Side-chain replacements in a minibinder against an Erythrobacter TonB C-terminal domain-containing protein

The starting design was a 76-residue helical minibinder that rested two of its helices, the second and the fifth, against a TonB C-terminal domain-containing protein from an unclassified Erythrobacter. The target sequence may represent a single domain of that protein. All structures and effects on binding described here came from computational prediction and are presumably reasonable estimates, but none was measured.

Target sequence: MNRLLALSAATAALTLTPAALAKTDGDETGAQVAATATGEATPVRLKEWTGDWELMKTSRRMRVWRSHLAYKLTVDAAGEVTGCEITEQFRMRRVSDRLCDVLSAHHMFEPAHDASGTPVEGSYVSRISYMDVRDRLEAD

Starting design: QRERDIEKFRELLEEKLKGREVDEDDLLQILVGNEDLNPLVLNMSNDEIKDVLSDFGIDVSDKFINLAKFMIRLQQ

Co-folded model of the target and the binder:
């Protein structure tokens, strides 16, 4: 009995309910509504953003003078970024293209799932604050 | 020299603003994109910059000024 309860730590991985794993800190305005494990679809989930320095360097090279960057990523069923749109457009498309290269390369996702639990294409709408990027890069 | 820098900053800023209302992105473009303002922004304290901007009815955070200074340093 007690040893089976100790082995429940291994079965605790089976308690990975989408609702418990849907809790994310530092919601970067990804206004995604976490679905329950009761057969509801789940949205794209950001696992990691690693692009602070590359974003700042690219933005400097492209002469971006904004406090934020608003964008939309298309994420396929494998969790790969397959589309990127700068939703507050720049006058020159080349600027958007270079920023999208950084965004696509530095987001890591869990894909969306349909109500059956099958991975499906989804989107991730977000906004990065350049003030927050600077603060993270120069944090004490 | 500091007082001269503050007065030069005020003079140049008035010229760039020309009495128009600017949003945060416009202000960032003014402070970072104008070469004559860059050394003044880097050499003035955040409080000095805020004080001058307040005379133009502009209120900004330390986070904003820190971003502007960081962007200017990246240009160099």
């Amino acid at each position: 009995m007690n040893r089976l309860l100790a082995l429940s730590a291994a079965t605790a991985a089976l308690t990975l309910t989408p609702a418990a794993l849907a809790k994310t800190d530092g919601d970067e305005t990804g206004a995604q509504v976490a679905a329950t494990a009761t057969g509801e679809a789940t949205p794209v989930r950001l696992k990691e953003w690693t692009g602070d320095w590359e974003l700042m360097k690219t933005s400097r090279r492209m002469r971006v003078w904004r406090s934020h960057l608003a964008y939309k990523l298309t994420v396929d069923a494998a969790g790969e970024v397959t589309g990127c749109e700068i939703t507050e457009q720049f006058r020159m498309r080349r600027v958007s293209d270079r920023l999208c290269d950084v965004l696509s390369a530095h987001h890591m996702f869990e894909p969306a799932h349909d109500a059956s639990g099958t991975p499906v294409e989804g989107s991730y709408v977000s906004r990065i604050s350049y003030m927050d990027v600077r603060d993270r890069l120069e944090a004490d | 020299q500091r007082e001269r820098d503050i007065e030069k900053f005020r003079e140049l800023l008035e010229e760039k603003l020309k009495g128009r209302e600017v949003d945060e992105d416009d202000l960032l473009q003014i402070l970072v994109g104008n070469e004559d303002l860059n050394p003044l922004v880097l050499n003035m304290s955040n409080d000095e910059i805020k004080d001058v901007l307040s005379d133009f009815g502009i209120d900004v955070s330390d986070k904003f000024i820190n971003l502007a200074k960081f962007m200017i340093r990246l240009q160099q």

Binder helix 2 lay along a target loop. Binder E24 and D25 formed hydrogen bonds with target S67, binder D25 and L28 touched target R66, and binder L28, Q29 and V32 gathered around target W65. Helix 5 faced the neighbouring target helices. At one end, binder K63 made salt bridges with target D132 and D135. Binder F64, N66, L67, F70 and M71 covered a surface that included target M56, Y130, M131 and R134, and binder L74 and Q75 reached target R60. Each mutant was built on the incumbent, the leading design at the time, and compared with it. All replacements were in the binder.

The mutant E24T/D25S/R73K/L74I was predicted to impair binding severely, and it could not be placed reliably on the target. It shortened both acidic residues that bonded to target S67 and put a β-branched side chain where L74 had met target M56 and R60. Binder R73 had only grazed target E138. Either end of the interface could have suffered, and the loss could not be assigned to one replacement.

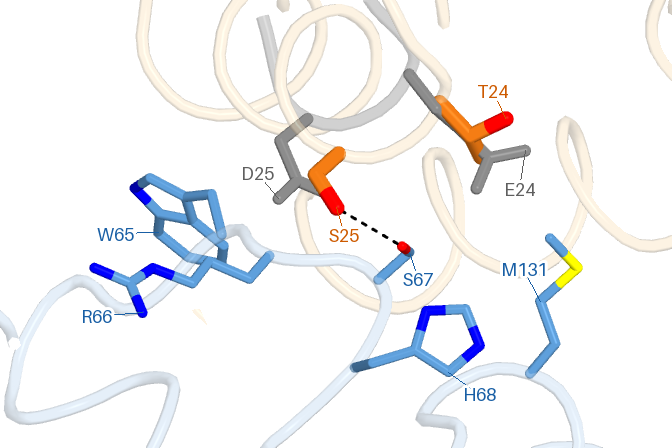
Binder replacements D25S and E24T near target W65, R66, S67 and H68, with old side chains in gray, new ones in orange and target residues in blue. These views use one predicted model apiece and draw its polar contacts as dashes; the text counts only contacts that most of the models share.

With N66D, predicted affinity was higher, and this mutant became the incumbent. The asparagine in helix 5 had rested against target R134, whereas the aspartate made only marginal contact with it. A negative charge near that arginine may have been favourable, although no salt bridge appeared. Elsewhere, binder Q29 gained hydrogen bonds to the backbone of target R63 and W65, and binder L28 reached target S67. Binder E24 lost its bond to target S67, and binder K63 its salt bridge with target D132. The benefit may therefore have come from a small resettling of the whole binder.

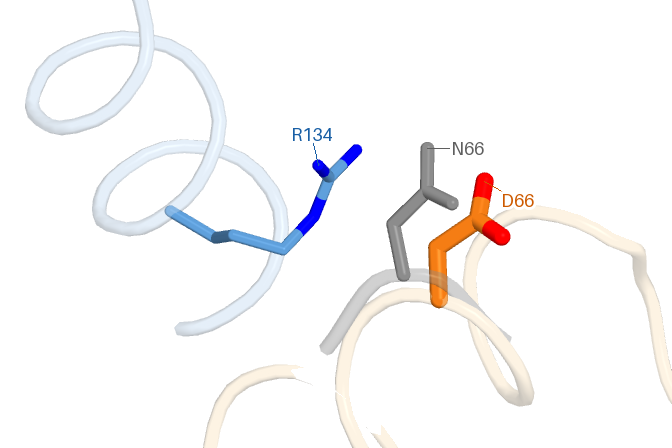
Binder replacement N66D beside target R134.

K63F gave a large predicted loss, with no dependable bound arrangement. The lysine had still been paired with target D135. Phenylalanine removed that positive charge and offered an aromatic ring to an acidic patch, which probably explained the result.

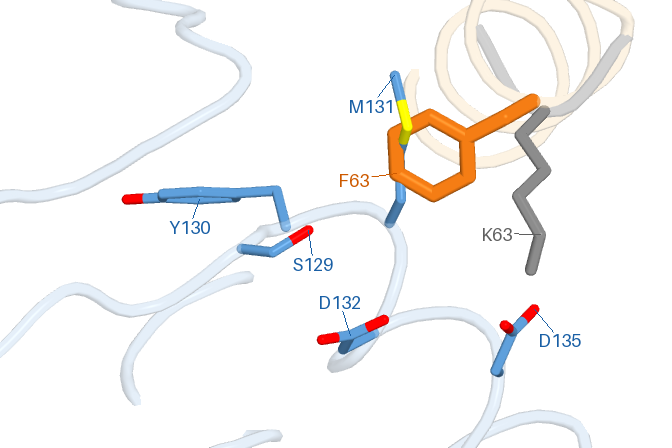
Binder replacement K63F, overlaid on the earlier design's pose, near target M131, D132 and D135.

For K63Q/F64L/D66P/F70N, the modelled interface deteriorated sharply and the binder's position became uncertain. These replacements neutralised the partner of target D135, altered a contact with target M131, and removed the ring that had spanned target M56, R134, L137 and E138. Proline, which lacks a backbone amide hydrogen, may also have distorted helix 5. Their separate contributions were not resolved.

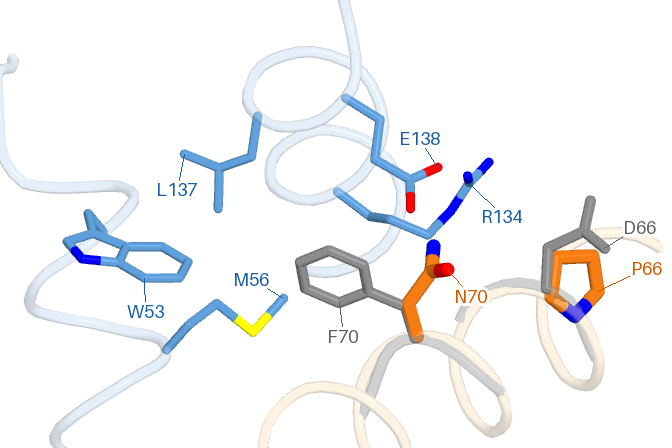
Binder replacements F70N and D66P, overlaid on the earlier design's pose, with target W53, M56, R134, L137 and E138.

Q75M left predicted affinity essentially unchanged and was not kept. The glutamine, near the end of helix 5, had both touched target W65 and formed a hydrogen bond with it. Methionine preserved only the nonpolar contact, while binder E24 recovered its bond to target S67. The polar group at binder position 75 thus appeared dispensable.

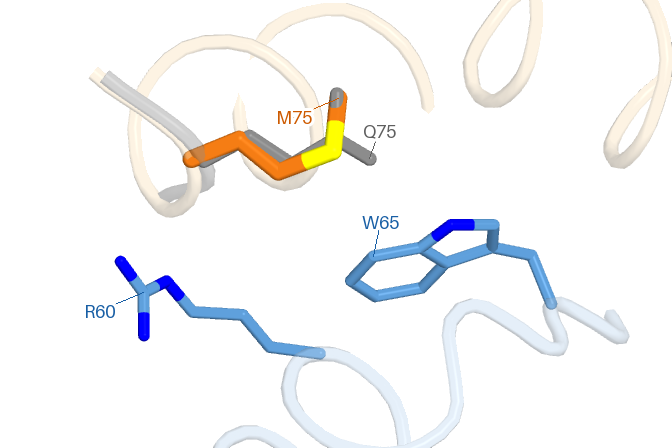
Binder replacement Q75M beside target R60 and W65.

L67F was predicted to weaken binding greatly, and no credible complex emerged. The leucine had sat in the middle of helix 5 against target Y130, M131 and R134. Phenylalanine is also hydrophobic, so the likely problem was fitting a larger, rigid ring into a space suited to leucine.

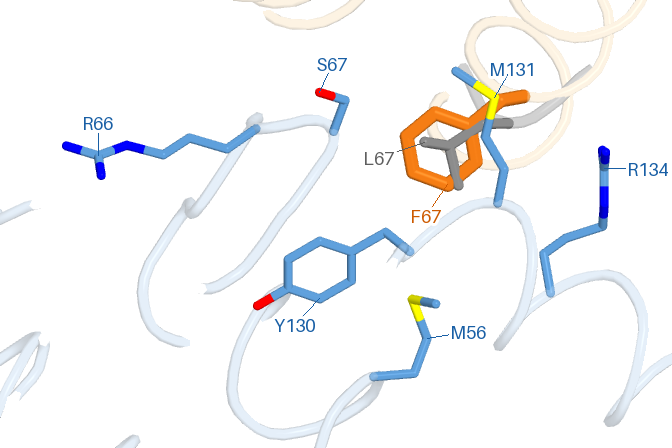
Binder replacement L67F among target M56, Y130, M131 and R134.

V32I produced a large predicted loss. Like the valine, the isoleucine in helix 2 touched target W65. However, binder Q29 lost its hydrogen bonds to the backbone of target R63 and W65, and binder Q75 lost its bond to target W65. The return of the bond between binder E24 and target S67 did not compensate. One extra methylene group may have been enough to shift the tryptophan and its loop away from their polar partners.

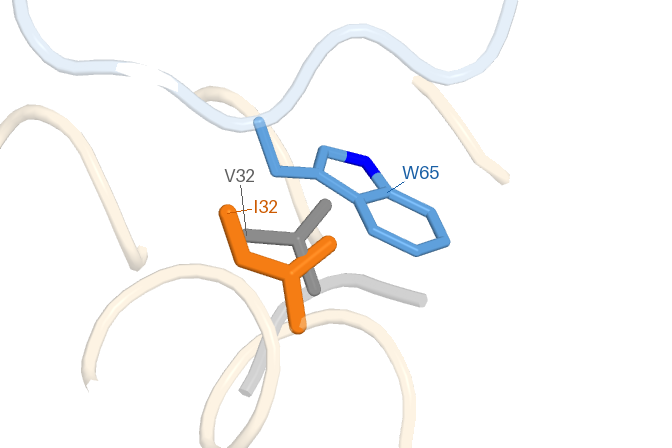
Binder replacement V32I against target W65.

Predicted affinity was far lower for F70E, which had no well-defined position on the target. The phenylalanine had covered target M56 and L137 and lain against target R134 and E138. Glutamate gave up that broad nonpolar surface and introduced a charge likely to repel target E138. Any attraction to target R134 was apparently insufficient.

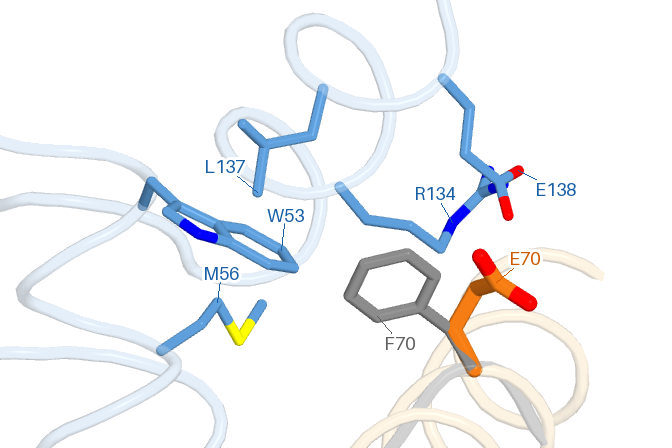
Binder replacement F70E, overlaid on the earlier design's pose, facing target W53, M56, R134, L137 and E138.

K63R was predicted to improve binding and was carried forward, together with N66D, as the new incumbent. Where the lysine had paired only with target D135, the arginine formed salt bridges with both D132 and D135. It also lay against target M131 and donated a hydrogen bond to its backbone. The longer reach and broad guanidinium group of arginine plausibly let it serve both carboxylates at once, in keeping with the predicted loss when phenylalanine removed the charge.

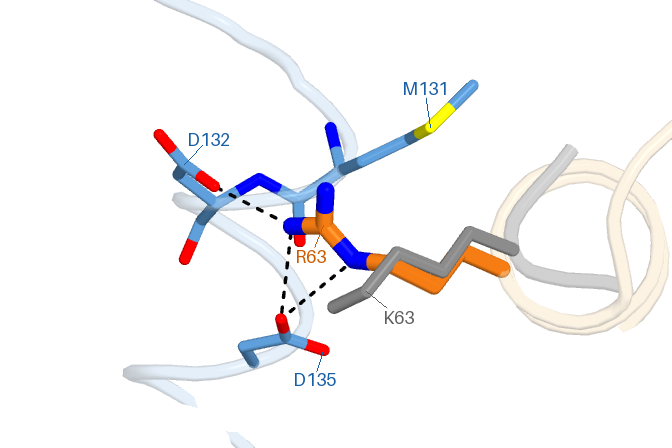
Binder replacement K63R beside target M131, D132 and D135.

The combination L28F/Q29E/L67F/M71L caused a steep predicted loss and could not be positioned with confidence. It contained L67F, which had already been unfavourable alone and may have sufficed here. In addition, binder L28, Q29 and M71 had all touched target W65, so the surroundings of that ring were reshaped. Glutamate at position 29 also lacked the amide that could donate hydrogen bonds to the target loop's backbone.

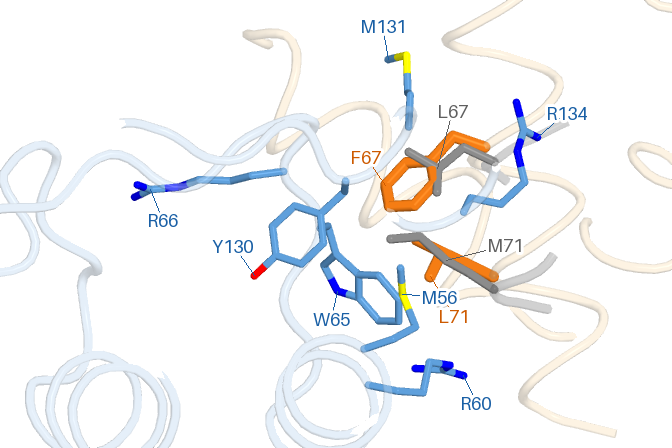
Binder replacements L67F and M71L near target M56, W65, Y130 and M131.

Q29W/R63E/L67I/Q75W likewise lowered predicted affinity drastically, leaving the bound geometry unresolved. Bulky tryptophans replaced both glutamines that bonded to target W65, and isoleucine changed the shape presented to target Y130, M131 and R134. The charge reversal at binder position 63 would be expected to repel target D132 and D135, but it was not tested alone.

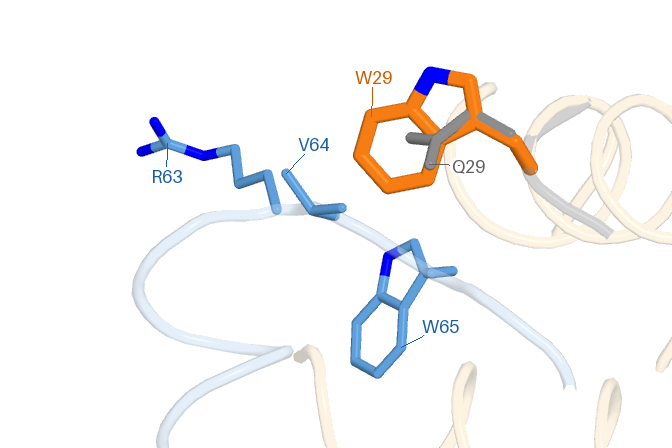
Binder replacement Q29W, overlaid on the earlier design's pose, beside target R63, V64 and W65.

With D25R/Q29E/R63Y/F70D, the modelled interface was much worse, and no convincing placement was found. Binder D25 had bonded to target S67 and touched target R66, so arginine there brought like charges together. The mutant also lost the amide of binder Q29, the salt bridges of binder R63 and the ring of binder F70. The last two changes resembled the unfavourable K63F and F70E, although any of the four could have contributed.

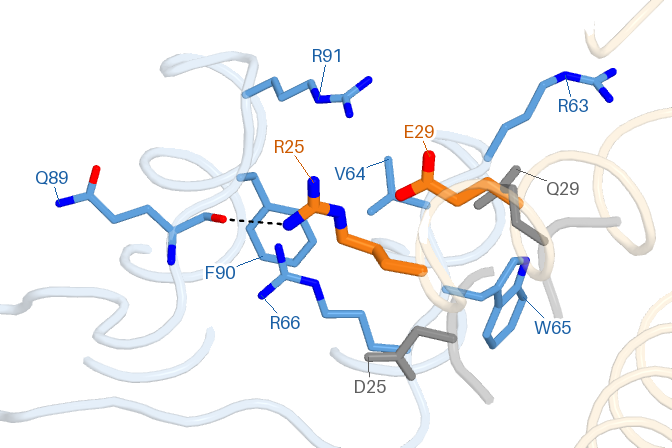
Binder replacements D25R and Q29E, shown with target R63, W65, R66, F90 and R91.

E24D made no appreciable difference to predicted binding, and the incumbent stood. The glutamate had by then only brushed target S67 and M131, and the shorter aspartate remained in faint contact with S67. This position in helix 2 seemed peripheral, with little to lose from a conservative replacement.

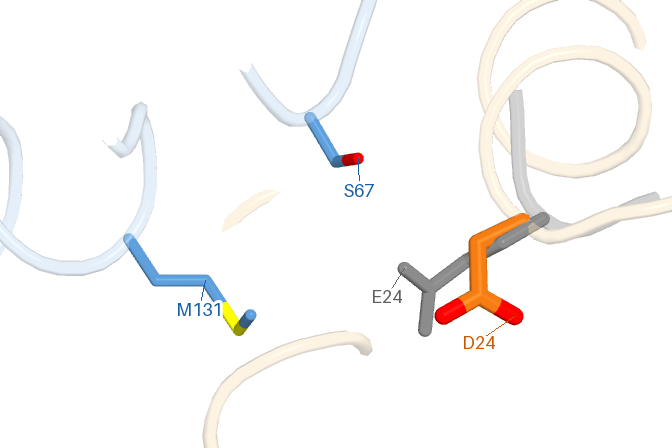
Binder replacement E24D near target S67 and M131.

Q29K/V32I/R63Q/L67K was predicted to impair binding heavily and yielded no trustworthy complex. It included V32I, already unfavourable by itself, and replaced the glutamine that bonded to the target loop. It also removed the charge facing target D132 and D135, and placed lysine where leucine had met target Y130, M131 and R134. Burying a positive charge beside that arginine would probably be costly, but the effects could not be separated.

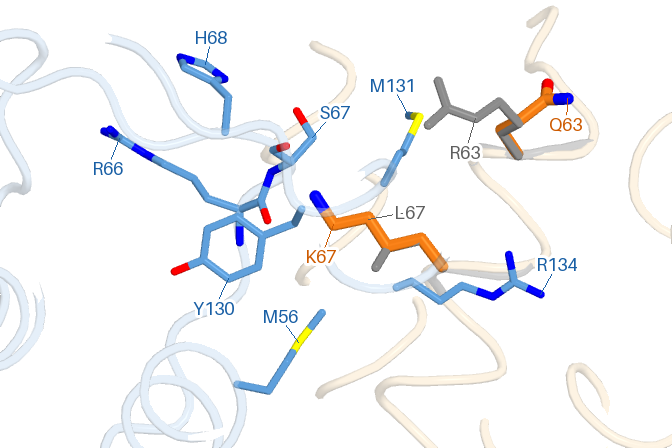
Binder replacements L67K and R63Q, overlaid on the earlier design's pose, near target Y130, M131 and R134.

For M71Q, predicted affinity was lower. The methionine in helix 5 had touched target M56, W65 and Y130, linking the target's loop with its helices. Glutamine, similar in length but polar, kept only the contact with W65. This suggested that the site needed a nonpolar side chain as well as sufficient reach.

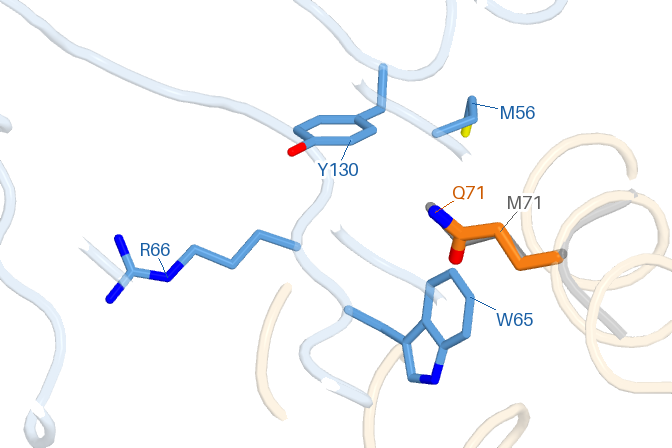
Binder replacement M71Q among target M56, W65 and Y130.

R73K was neutral for predicted binding and was not adopted. Neither the arginine nor the lysine at this helix 5 position held a consistent contact with the target. By inference, R73K was an unlikely cause of the predicted loss in E24T/D25S/R73K/L74I.

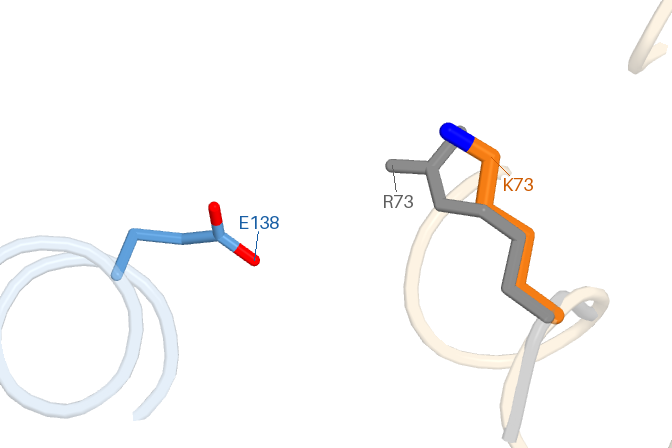
Binder replacement R73K, with target E138.

The modelled interface deteriorated greatly with V32A/G33A/L67A/F70A, and the binder no longer had a reliable position. Alanine trimmed the contact of binder V32 with target W65 and removed most of the surface that binder L67 and F70 had presented to target M56, Y130, M131 and R134. It also added a methyl group at binder G33, which had skirted target W65. The combined loss of nonpolar contact was the most plausible explanation.

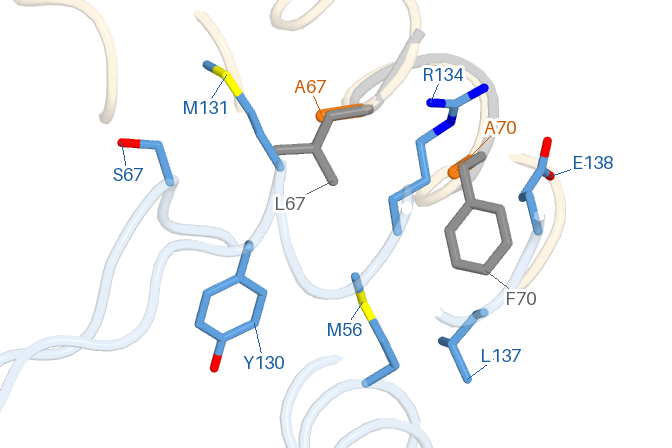
Binder replacements F70A and L67A, overlaid on the earlier design's pose, facing target M56, Y130, M131, R134 and E138.

D25Y left the modelled interface about as good as before, so the aspartate was retained. Tyrosine gave up the hydrogen bonds to the side chain and backbone of target S67 but still lay against target R66. Contact between an aromatic ring and arginine may have offset the loss, or those bonds may have contributed little.

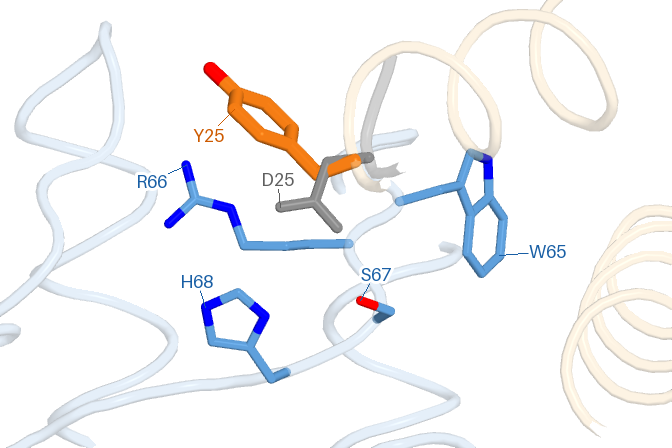
Binder replacement D25Y beside target W65, R66, S67 and H68.

L28I/L31I/L37F/D51E gave a predicted gain and became the incumbent. Only position 28 touched the target, where isoleucine kept the leucine's contacts with target W65 and R66 but not with S67. Binder positions 31, 37 and 51, in helices 2, 3 and 4, had no persistent target contact before or after. Elsewhere, binder D25 gained a hydrogen bond to the backbone of target H68, and binder L74 exchanged contact with target W53 for contact with W65. Repacking within the binder may have adjusted how its helices met the loop, but no single replacement could be credited.

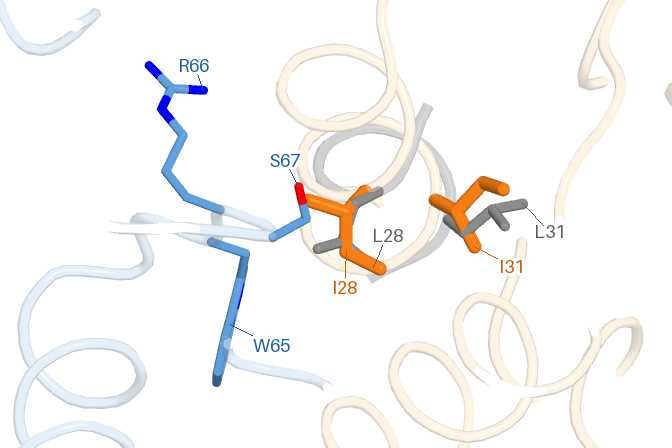
Binder replacements L28I and L31I near target W65, R66 and S67.

This mutant was the best design overall. It carried L28I/L31I/L37F/D51E/K63R/N66D, its interface was modelled with confidence, and its predicted binding was far better than that of the starting design.

Final design: QRERDIEKFRELLEEKLKGREVDEDDLIQIIVGNEDFNPLVLNMSNDEIKEVLSDFGIDVSDRFIDLAKFMIRLQQ

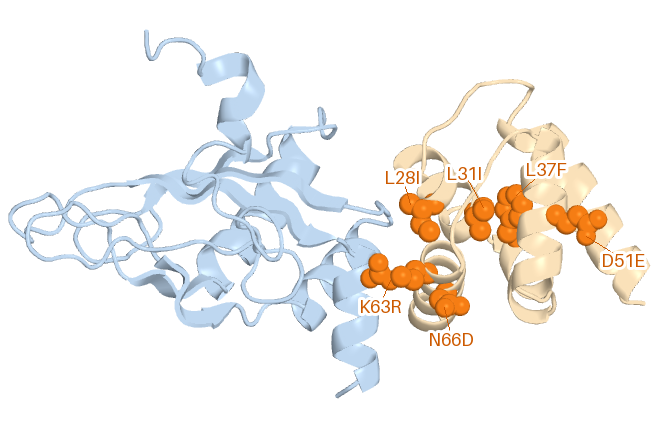
The final complex, with the target in pale blue, the binder in pale orange and side chains that differ from the starting design as orange spheres.

The predictions favoured a binder that enclosed target W65 and covered the adjoining surface of target M56, Y130, M131 and R134 with closely fitted nonpolar side chains. On binder helix 5, that meant leucine at 67, phenylalanine at 70 and methionine at 71, with L74 extending the contact to target R60. Arginine was preferred at binder position 63, opposite target D132 and D135, and aspartate at 66, near target R134. On helix 2, the favoured arrangement had valine at 32 and an aliphatic residue at 28 against target W65, with Q29 bonding to the loop's backbone, although positions 28 and 29 were never varied alone. Binder positions 24, 25, 73 and 75 tolerated the single replacements tried. The changes to avoid, according to these predictions, were added bulk at binder position 32 or 67, a polar or charged side chain at 70 or 71, and loss of the positive charge at 63.